Mutating a minibinder against a Tenacibaculum maritimum lipoprotein

The target is a probable lipoprotein from Tenacibaculum maritimum.

Target sequence: MKNRINILLAFMLIAISCKAQNIDNIIADYITNLKQFDVQNNKMILIEENFDDFYNKIMDKWKVYNQDQCIQAINILKEVTKDNKNQRNRIKVVEFFTTLLSSDSLRIRSAVLTPLTVYRLSDYKKEAKNNIEKLFDITNEIYLRSEIYKLAGFLQLQEAERYLIERYFNKREKADRWNAMLSLARMGNKKALDFCIRKMKKDISKQNKFGYPSNIEEDAYYIRQPETLNLLLKISGNKSLVSDISKPSVKSNLGHLALSYVEISITNFPSRLYKEEGKSYEERIRLIEKWLKENKNNLILNKGIY

Starting binder: MTLIQKLEKFIKEQLKEVIPNKEEEVYEVLVLKIMKPYSKFASFNKLDIKSKENFKLFLKFKGDQVLPEGIEVKNL

The two are predicted to dock like this:
């Protein structure tokens, strides 16, 4: 009996050591030596299964990494956690990324902003929110201000809201005003929402040589308010082709993209019913318009995603 | 070089002509801000995305929406 227990313990220690060696090799290859990391890489699964070891080893080495190694680590941490079922891992990474928004390196601050938009609102705990809110007290961020404004709008941060009202309503600052208004509109500020809607309707109606597109579908989607759903439905009738730069082999119709934003924006959207076979695209738009009118008091908007 | 990398290189070269005297990491950040809006602008208006003239046109009509405050653009 004692010899069996000792053999089992030795076998368990060998298995743990083999997994630690594999994580060490992944870090050496893809972070230390900057080998190109493909999201289709089978090493993703190994990192996900051994996330605590991977994370702790990166944190132990963080201060000796150069900027390229830091950026590579940020990207890998994002890819292995963004769709991970274990929220604990997402919370750790979000908290860490928000600490990097105060880095002295513009390159590192820039590298965490887009990744932060892939996480859910519930992945941002008190410390992560505090790390972002501190930026409104002390930062003279010029290059990344609009991204920080929109992140704060998604997170509904009270200090950010007060800052934006003081700067853009009371002091009438013009720098980054559009994105400040988007942030305030996302947070439910009625004056900012009316401003954004008025501007978007003007841009749609002009249809001059170069007035459209202006990212209007993405901005209307970002606002996440009932009033902008009607604008997205109006855009849904636009059959112009728009290429998605991140997916060059796939062409997207602007109207189809705007309609998908309506569906994603509504938590209780009956998408299965409205995608039934035999319905034309235009009939689906009309049915969604009817549903919105009938359910205006029962509308649940998906504010838990960026 | 991928299509995305070629576009990034083109945009960076154009930015250095019209927004001179910035550090390299500033141009890297500006490219990230401009890539998607410029691609949409060119595609929707059926413009050659690799044209210097079309890039300048984009900045003329959309620069205020995509560029940070305090960035002055020369000779549009």
């Amino acid at each position: 009996m004692k010899n069996r227990i000792n053999i089992l313990l030795a076998f368990m220690l060998i298995a743990i050591s083999c997994k630690a060696q594999n994580i060490d090799n992944i870090i050496a290859d893809y972070i230390t030596n900057l080998k190109q990391f493909d999201v289709q890489n089978n090493k993703m699964i190994l990192i996900e299964e051994n996330f605590d070891d991977f994370y702790n080893k990166i944190m132990d080495k963080w201060k000796v990494y150069n900027q390229d190694q830091c950026i590579q680590a940020i990207n890998i941490l994002k890819e292995v956690t963004k769709d991970n079922k274990n929220q604990r891992n997402r919370i750790k990474v979000v908290e860490f990324f928000t600490t990097l928004l105060s880095s002295d390196s513009l390159r590192i601050r820039s590298a965490v902003l887009t990744p932060l938009t892939v996480y859910r609102l519930s992945d941002y705990k008190k410390e992560a929110k505090n790390n972002i809110e501190k930026l409104f007290d002390i930062t003279n961020e010029i290059y990344l201000r609009s991204e920080i404004y929109k992140l704060a709008g998604f997170l509904q941060l009270q200090e950010a809201e007060r800052y934006l009202i003081e700067r853009y309503f009371n002091k009438r600052e013009k720098a980054d005003r559009w994105n400040a208004m988007l942030s305030l509109a996302r947070m439910g500020n009625k004056k900012a929402l009316d401003f954004c809607i008025r501007k978007m309707k003007k841009d749609i109606s002009k249809q001059n040589k170069f007035g459209y597109p202006s990212n209007i579908e993405e901005d209307a989607y970002y606002i996440r308010q009932p009033e902008t759903l009607n604008l997205l439905l109006k855009i849904s009738g636009n059959k112009s082709l728009v290429s998605d730069i991140s997916k060059p082999s796939v062409k997207s119709n602007l109207g189809h993209l705007a309609l998908s934003y309506v569906e994603i924006s509504i938590t209780n959207f009956p998408s299965r019913l409205y995608k039934e076979e035999g319905k034309s695209y235009e009939e689906r738009i009309r049915l969604i318009e009817k549903w919105l009118k009938e359910n205006k008091n029962n509308l649940i908007l998906n504010k838990g995603i960026y | 070089m991928t299509l995305i990398q070629k576009l990034e290189k083109f945009i960076k070269e154009q930015l250095k002509e019209v927004i001179p005297n910035k550090e390299e990491e500033v141009y890297e950040v500006l490219v990230l801000k401009i890539m998607k809006p410029y691609s949409k602008f060119a595609s929707f208006n059926k413009l050659d995305i690799k044209s210097k003239e079309n890039f300048k046109l984009f900045l003329k009509f959309k620069g205020d929406q995509v560029l940070p405050e305090g960035i002055e653009v020369k000779n549009l």

All structures and binding effects here are predictions from computer-built interfaces, not measurements.

Round 1. Might the F41W variant be expected to bind the target more poorly? Prediction: No; binding should be similar. In the binder's second helix, phenylalanine and tryptophan both rest against target F210. The larger ring finds no new partner, and binder I4 loses touch with target I245. The starting binder remains the parent sequence, the best design so far.

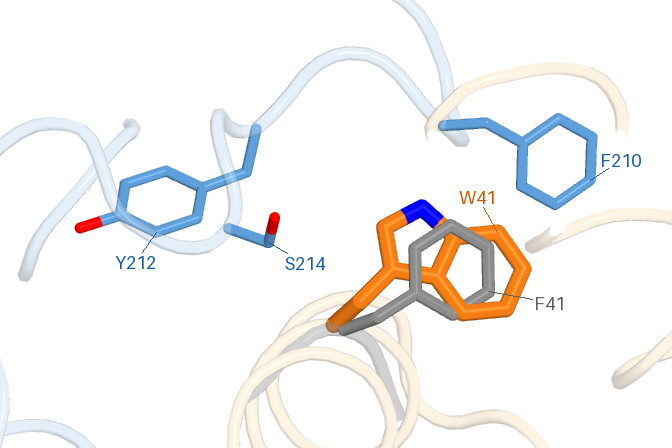
F41W beside target F210, Y212 and S214, with the old side chain gray, the new one orange and target residues blue. Dashes in these pictures mark polar contacts in a single prediction; the description keeps to bonds found in a majority of the models.

Round 2. Would F41M outcompete the parent sequence for the target? Prediction: Plausibly not; they look evenly matched. Methionine gives up the contact with target F210, and the binder shifts. Its K36 and K40 lose salt bridges to target E218 and E217, respectively, while its K62 gains one to target D203 and new packing appears elsewhere. These changes may cancel out. F41 stays.

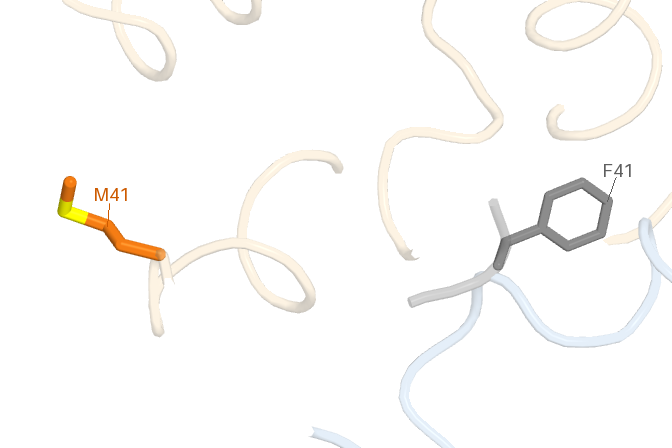
F41M, with the old binder overlaid on the new pose and no target residue near enough to draw.

Round 3. Is E69D worth synthesizing if the goal is tighter binding? Prediction: Yes, likely worth it. In the loop after the binder's third helix, glutamate lies against target A175, whereas the shorter aspartate settles against E173 and D176. Approaching like charges would normally be costly, so the benefit may come from a closer local fit. E69D joins the parent sequence.

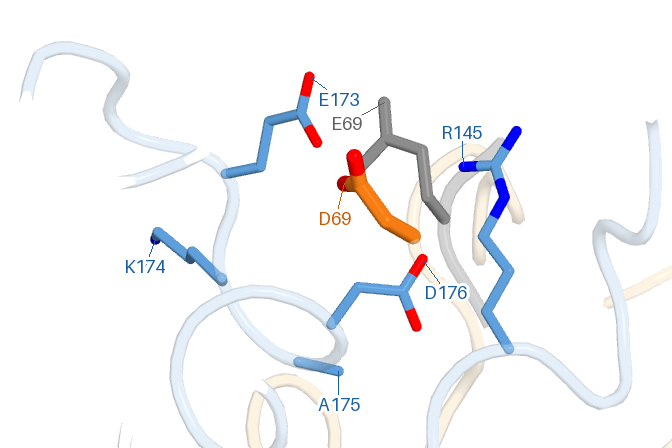
E69D with target R145 and E173 through D176.

Round 4. How does M35S/I71V affect recognition of the target? Prediction: Recognition suffers badly. In the parent, second-helix M35 grazes target I245, and loop residue I71 leans on target Y143. Both mutations remove hydrophobic bulk, which could loosen the interface or the binder's own fold. The variant cannot be placed reliably on the target, and neither mutation can be singled out. Both are discarded.

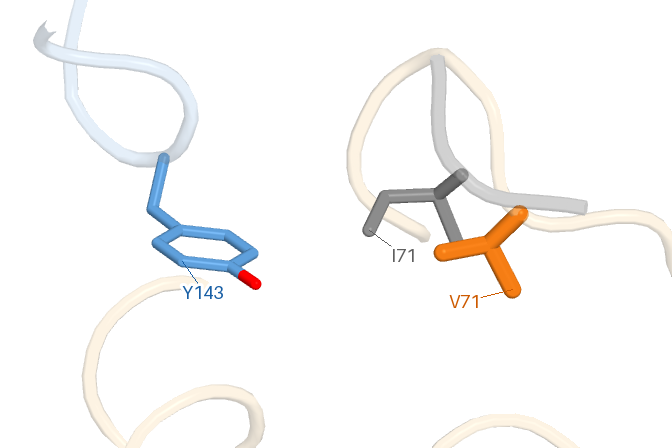
I71V near target Y143, with the variant overlaid on the earlier pose.

Round 5. Does E28A/K40L make this a weaker binder? Prediction: Yes, much weaker. Both positions are in the second helix, where E28 forms a salt bridge with target R107, and K40 with target E217 and E218. Alanine and leucine cannot pair with these charges, a plausible reason why no trustworthy binding arrangement emerges. The pair is rejected, with each mutation's share unknown.

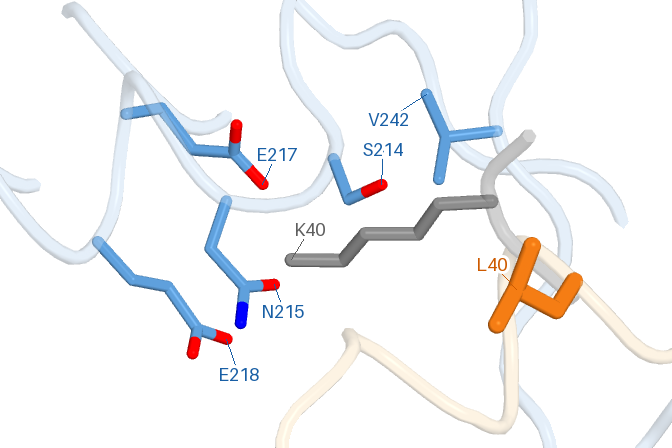
K40L near target S214, N215, E217, E218 and V242, with the variant overlaid on the earlier pose.

Round 6. Might K36M/Q65V be expected to bind more poorly? Prediction: No; binding should be similar. Second-helix K36 trades its salt bridge to target E218 for a glancing methionine contact with I245. In the third helix, valine, like glutamine, only brushes the target around A175 and N179. The K36 bridge therefore seems dispensable, at least alongside Q65V. The parent sequence is unchanged.

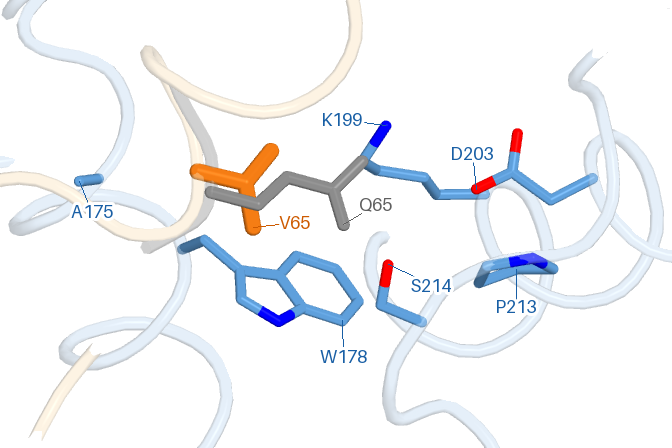
Q65V with target A175, W178, K199, D203, P213 and S214.

Round 7. Would L3Y/F61H outcompete the parent sequence? Prediction: Yes, plausibly it would. First-helix Y3 sits against target P248, as leucine did, and third-helix H61 keeps phenylalanine's contact with target F210. Aromatic rings often stack well on proline, but the partners are unchanged and binder P68 even loses target I142, so the contacts do not explain the gain. Both mutations are carried forward, with neither credited alone.

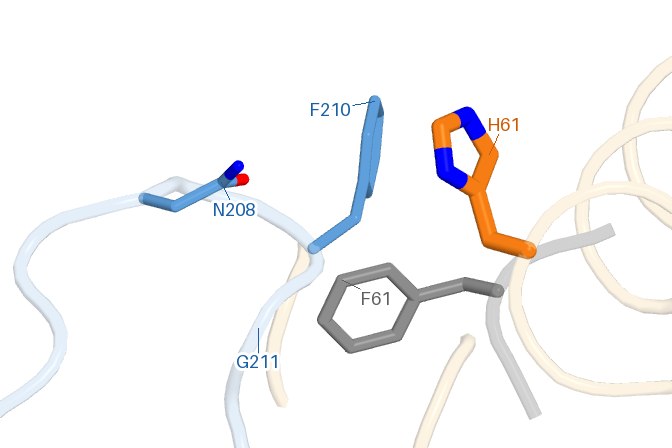
F61H beside target N208, F210 and G211.

Round 8. Is P37V/D69N worth making for tighter binding? Prediction: No, it probably binds worse. Second-helix P37 only skims target S214 and N215, whereas V37 packs against N215 and hydrogen bonds to S214 through its backbone. However, the parent's D69 hydrogen bonds to the backbone of target K174, A175 and D176, while N69 merely touches A175. Binder D64 also loses its backbone bond to A175. These losses may outweigh the new contacts, though the mutations are not tested separately. Neither is kept.

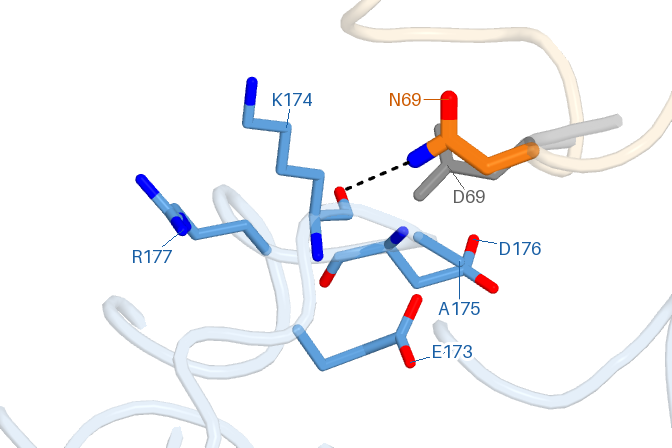
D69N with target E173 through R177.

Round 9. What does D69G do to recognition of the target? Prediction: Recognition looks essentially the same. Aspartate's contacts and the binder D64 bond to target A175 disappear, but glycine hydrogen bonds to target D176 through its own backbone. That bond, together with relief from the nearby negative charges, may compensate. An acid is apparently not essential here, but D69 stays.

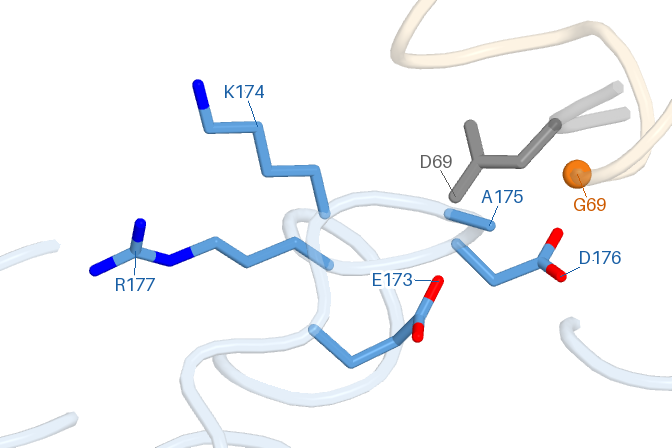
D69G with target E173 through R177.

Round 10. Does D64E weaken binding? Prediction: Yes, it should be weaker. Third-helix D64 packs against target K174 and shares a backbone hydrogen bond with A175. Glutamate keeps the charge but makes no lasting target contact, suggesting that its extra methylene spoils a short-range fit. D64 is retained.

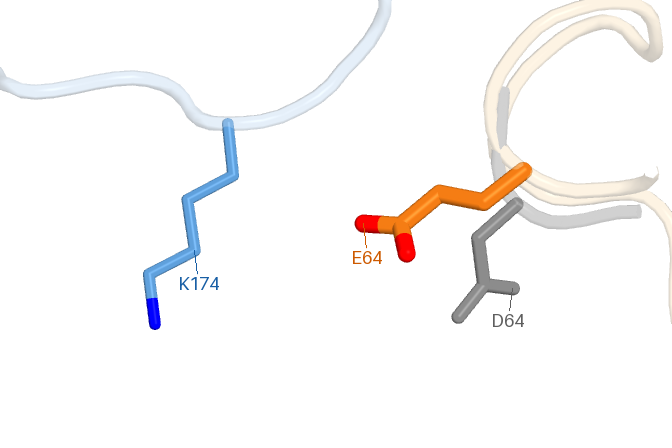
D64E beside target K174.

Round 11. Might F44M/N45M be expected to bind more poorly? Prediction: No; it should bind better. In the second helix, F44 lies against target Y212 and S240, while M44 nestles among Q207, P213, S240, V242 and L254. Position 45 switches from target F210 to P213, as does binder F41. Binder K40 gains a hydrogen bond to target Q207 but loses its bridge to E218. Flexible methionines may suit this largely hydrophobic patch better than a rigid ring and a polar amide. The gain belongs to the pair, and both enter the parent sequence.

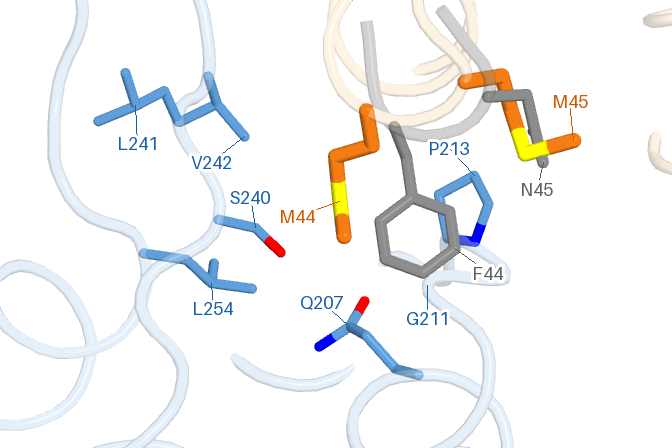
F44M/N45M with target Q207, G211, P213, S240, L241, V242 and L254.

Round 12. Would K40L outcompete the parent sequence? Prediction: No, plausibly it would lose by a wide margin. Binder K40 hydrogen bonds to target Q207 and the S214 backbone, and forms a salt bridge with E217. Leucine offers only packing against S214 and V242, and binder F41 and M45 come off target P213. Tested alone, this mutation suggests that lysine's charged tip anchors the surrounding interface. K40 stays.

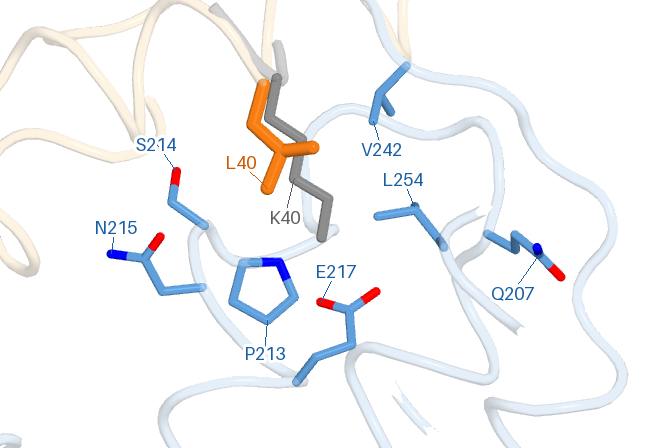
K40L with target Q207, P213, S214, N215, E217, V242 and L254.

Round 13. Is D69K worth synthesizing for tighter binding? Prediction: No, it probably binds far worse. Although target E173 and D176 are acidic, lysine pairs with neither and only touches A175. Aspartate's hydrogen bonds to the target backbone vanish, as does the distant bond between binder K40 and target Q207. Backbone NH groups at the start of the target's K174 helix could favor a short acid over a long cation, whatever the neighboring side chains carry. D69 is retained.

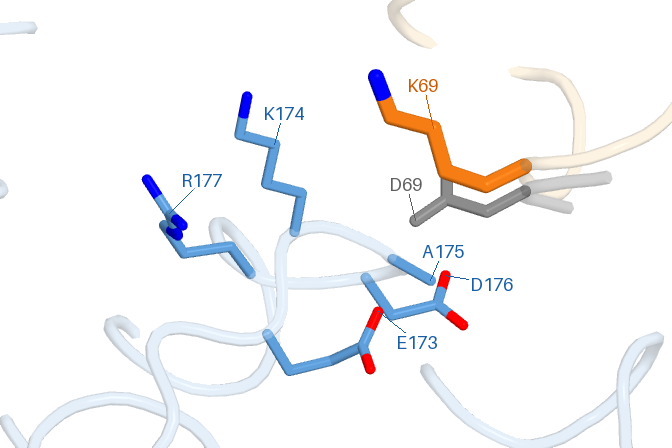
D69K with target E173 through R177.

Round 14. How does I4V/D69N affect recognition of the target? Prediction: Recognition suffers. First-helix V4 preserves isoleucine's contacts with target I245 and S246. N69 again gives up aspartate's hydrogen bonds and only touches target A175, while binder D64 loses its salt bridge to target K174. Both variants containing D69N fare worse, which casts suspicion on asparagine without isolating it. Neither mutation is kept.

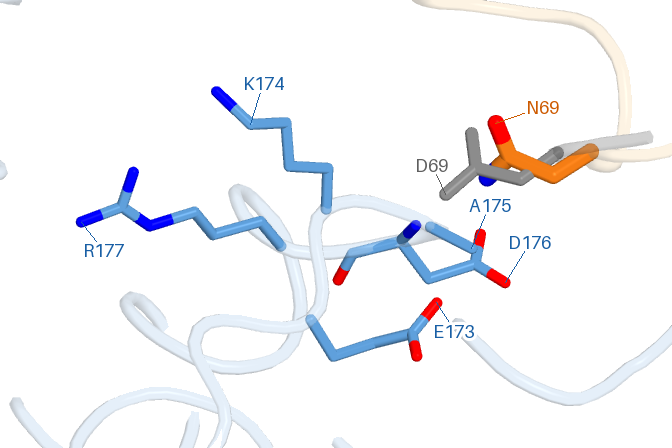
D69N, from the I4V/D69N variant, with target E173 through R177.

Round 15. Does E28W make this a weaker binder? Prediction: Yes, much weaker. Tryptophan lies against target R107 but cannot reproduce glutamate's salt bridge. The binder shifts, its E25 and M35 leave target R107 and I245, and its K40 loses the bond to target Q207. The charge pair probably helps hold the second helix in position, though tryptophan's bulk may also contribute. E28 stays.

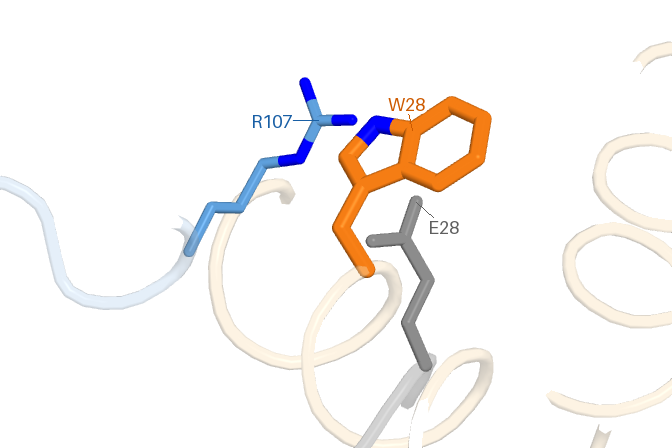
E28W beside target R107.

Round 16. Might K40E/M44E be expected to bind more poorly? Prediction: Yes, far poorer binding is expected. No dependable complex emerges, so the new contacts are unknown. In the parent's arrangement, E40 would face target E217 with a like charge, and E44 would bring a charge into methionine's site beside target P213, V242 and L254. Either could be damaging, and both are discarded.

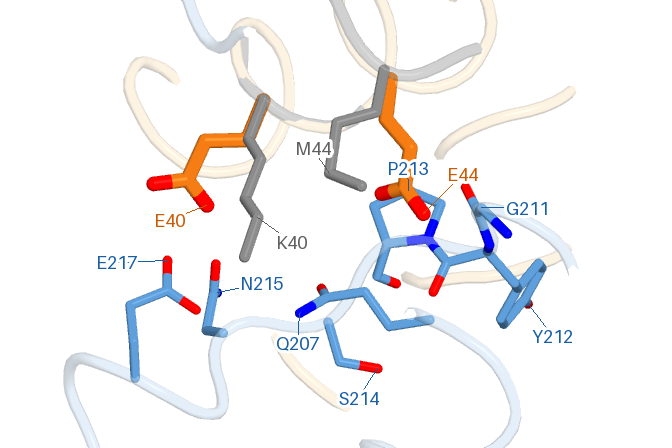
K40E/M44E near target Q207, G211 through N215, and E217, with the variant overlaid on the earlier pose.

The best design overall comes from round 11 and carries L3Y/F44M/N45M/F61H/E69D. It is predicted to bind far better than the starting binder, and its interface is modelled with confidence.

Final binder: MTYIQKLEKFIKEQLKEVIPNKEEEVYEVLVLKIMKPYSKFASMMKLDIKSKENFKLFLKHKGDQVLPDGIEVKNL

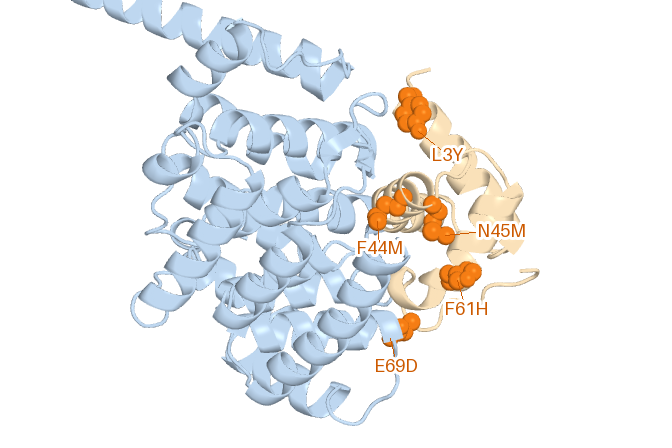
The final complex, with the target pale blue, the binder pale orange and side chains that differ from the start shown as orange spheres.

The predictions favor a binder whose second helix is held by complementary charges: lysine at 40 for target E217, Q207 and S214, and glutamate at 28 for target R107. Binder K33 also pairs with target E147, though it is untested, while K36 appears more replaceable. Methionines at 44 and 45 are favored together for the target patch around P213, and position 41 tolerates phenylalanine, tryptophan or methionine in the starting design. The Y3/H61 pair is also favored, and the models keep hydrophobic M35 and I71 against target I245 and Y143.

Near target K174 through D176, the predictions favor short aspartates at binder positions 64 and 69, with glycine an acceptable alternative at 69. They disfavor glutamate at either position, and lysine or probably asparagine at 69. They also argue against replacing the charges at 28 or 40 with hydrophobic side chains, making 40 and 44 both acidic, or trimming 35 and 71 together.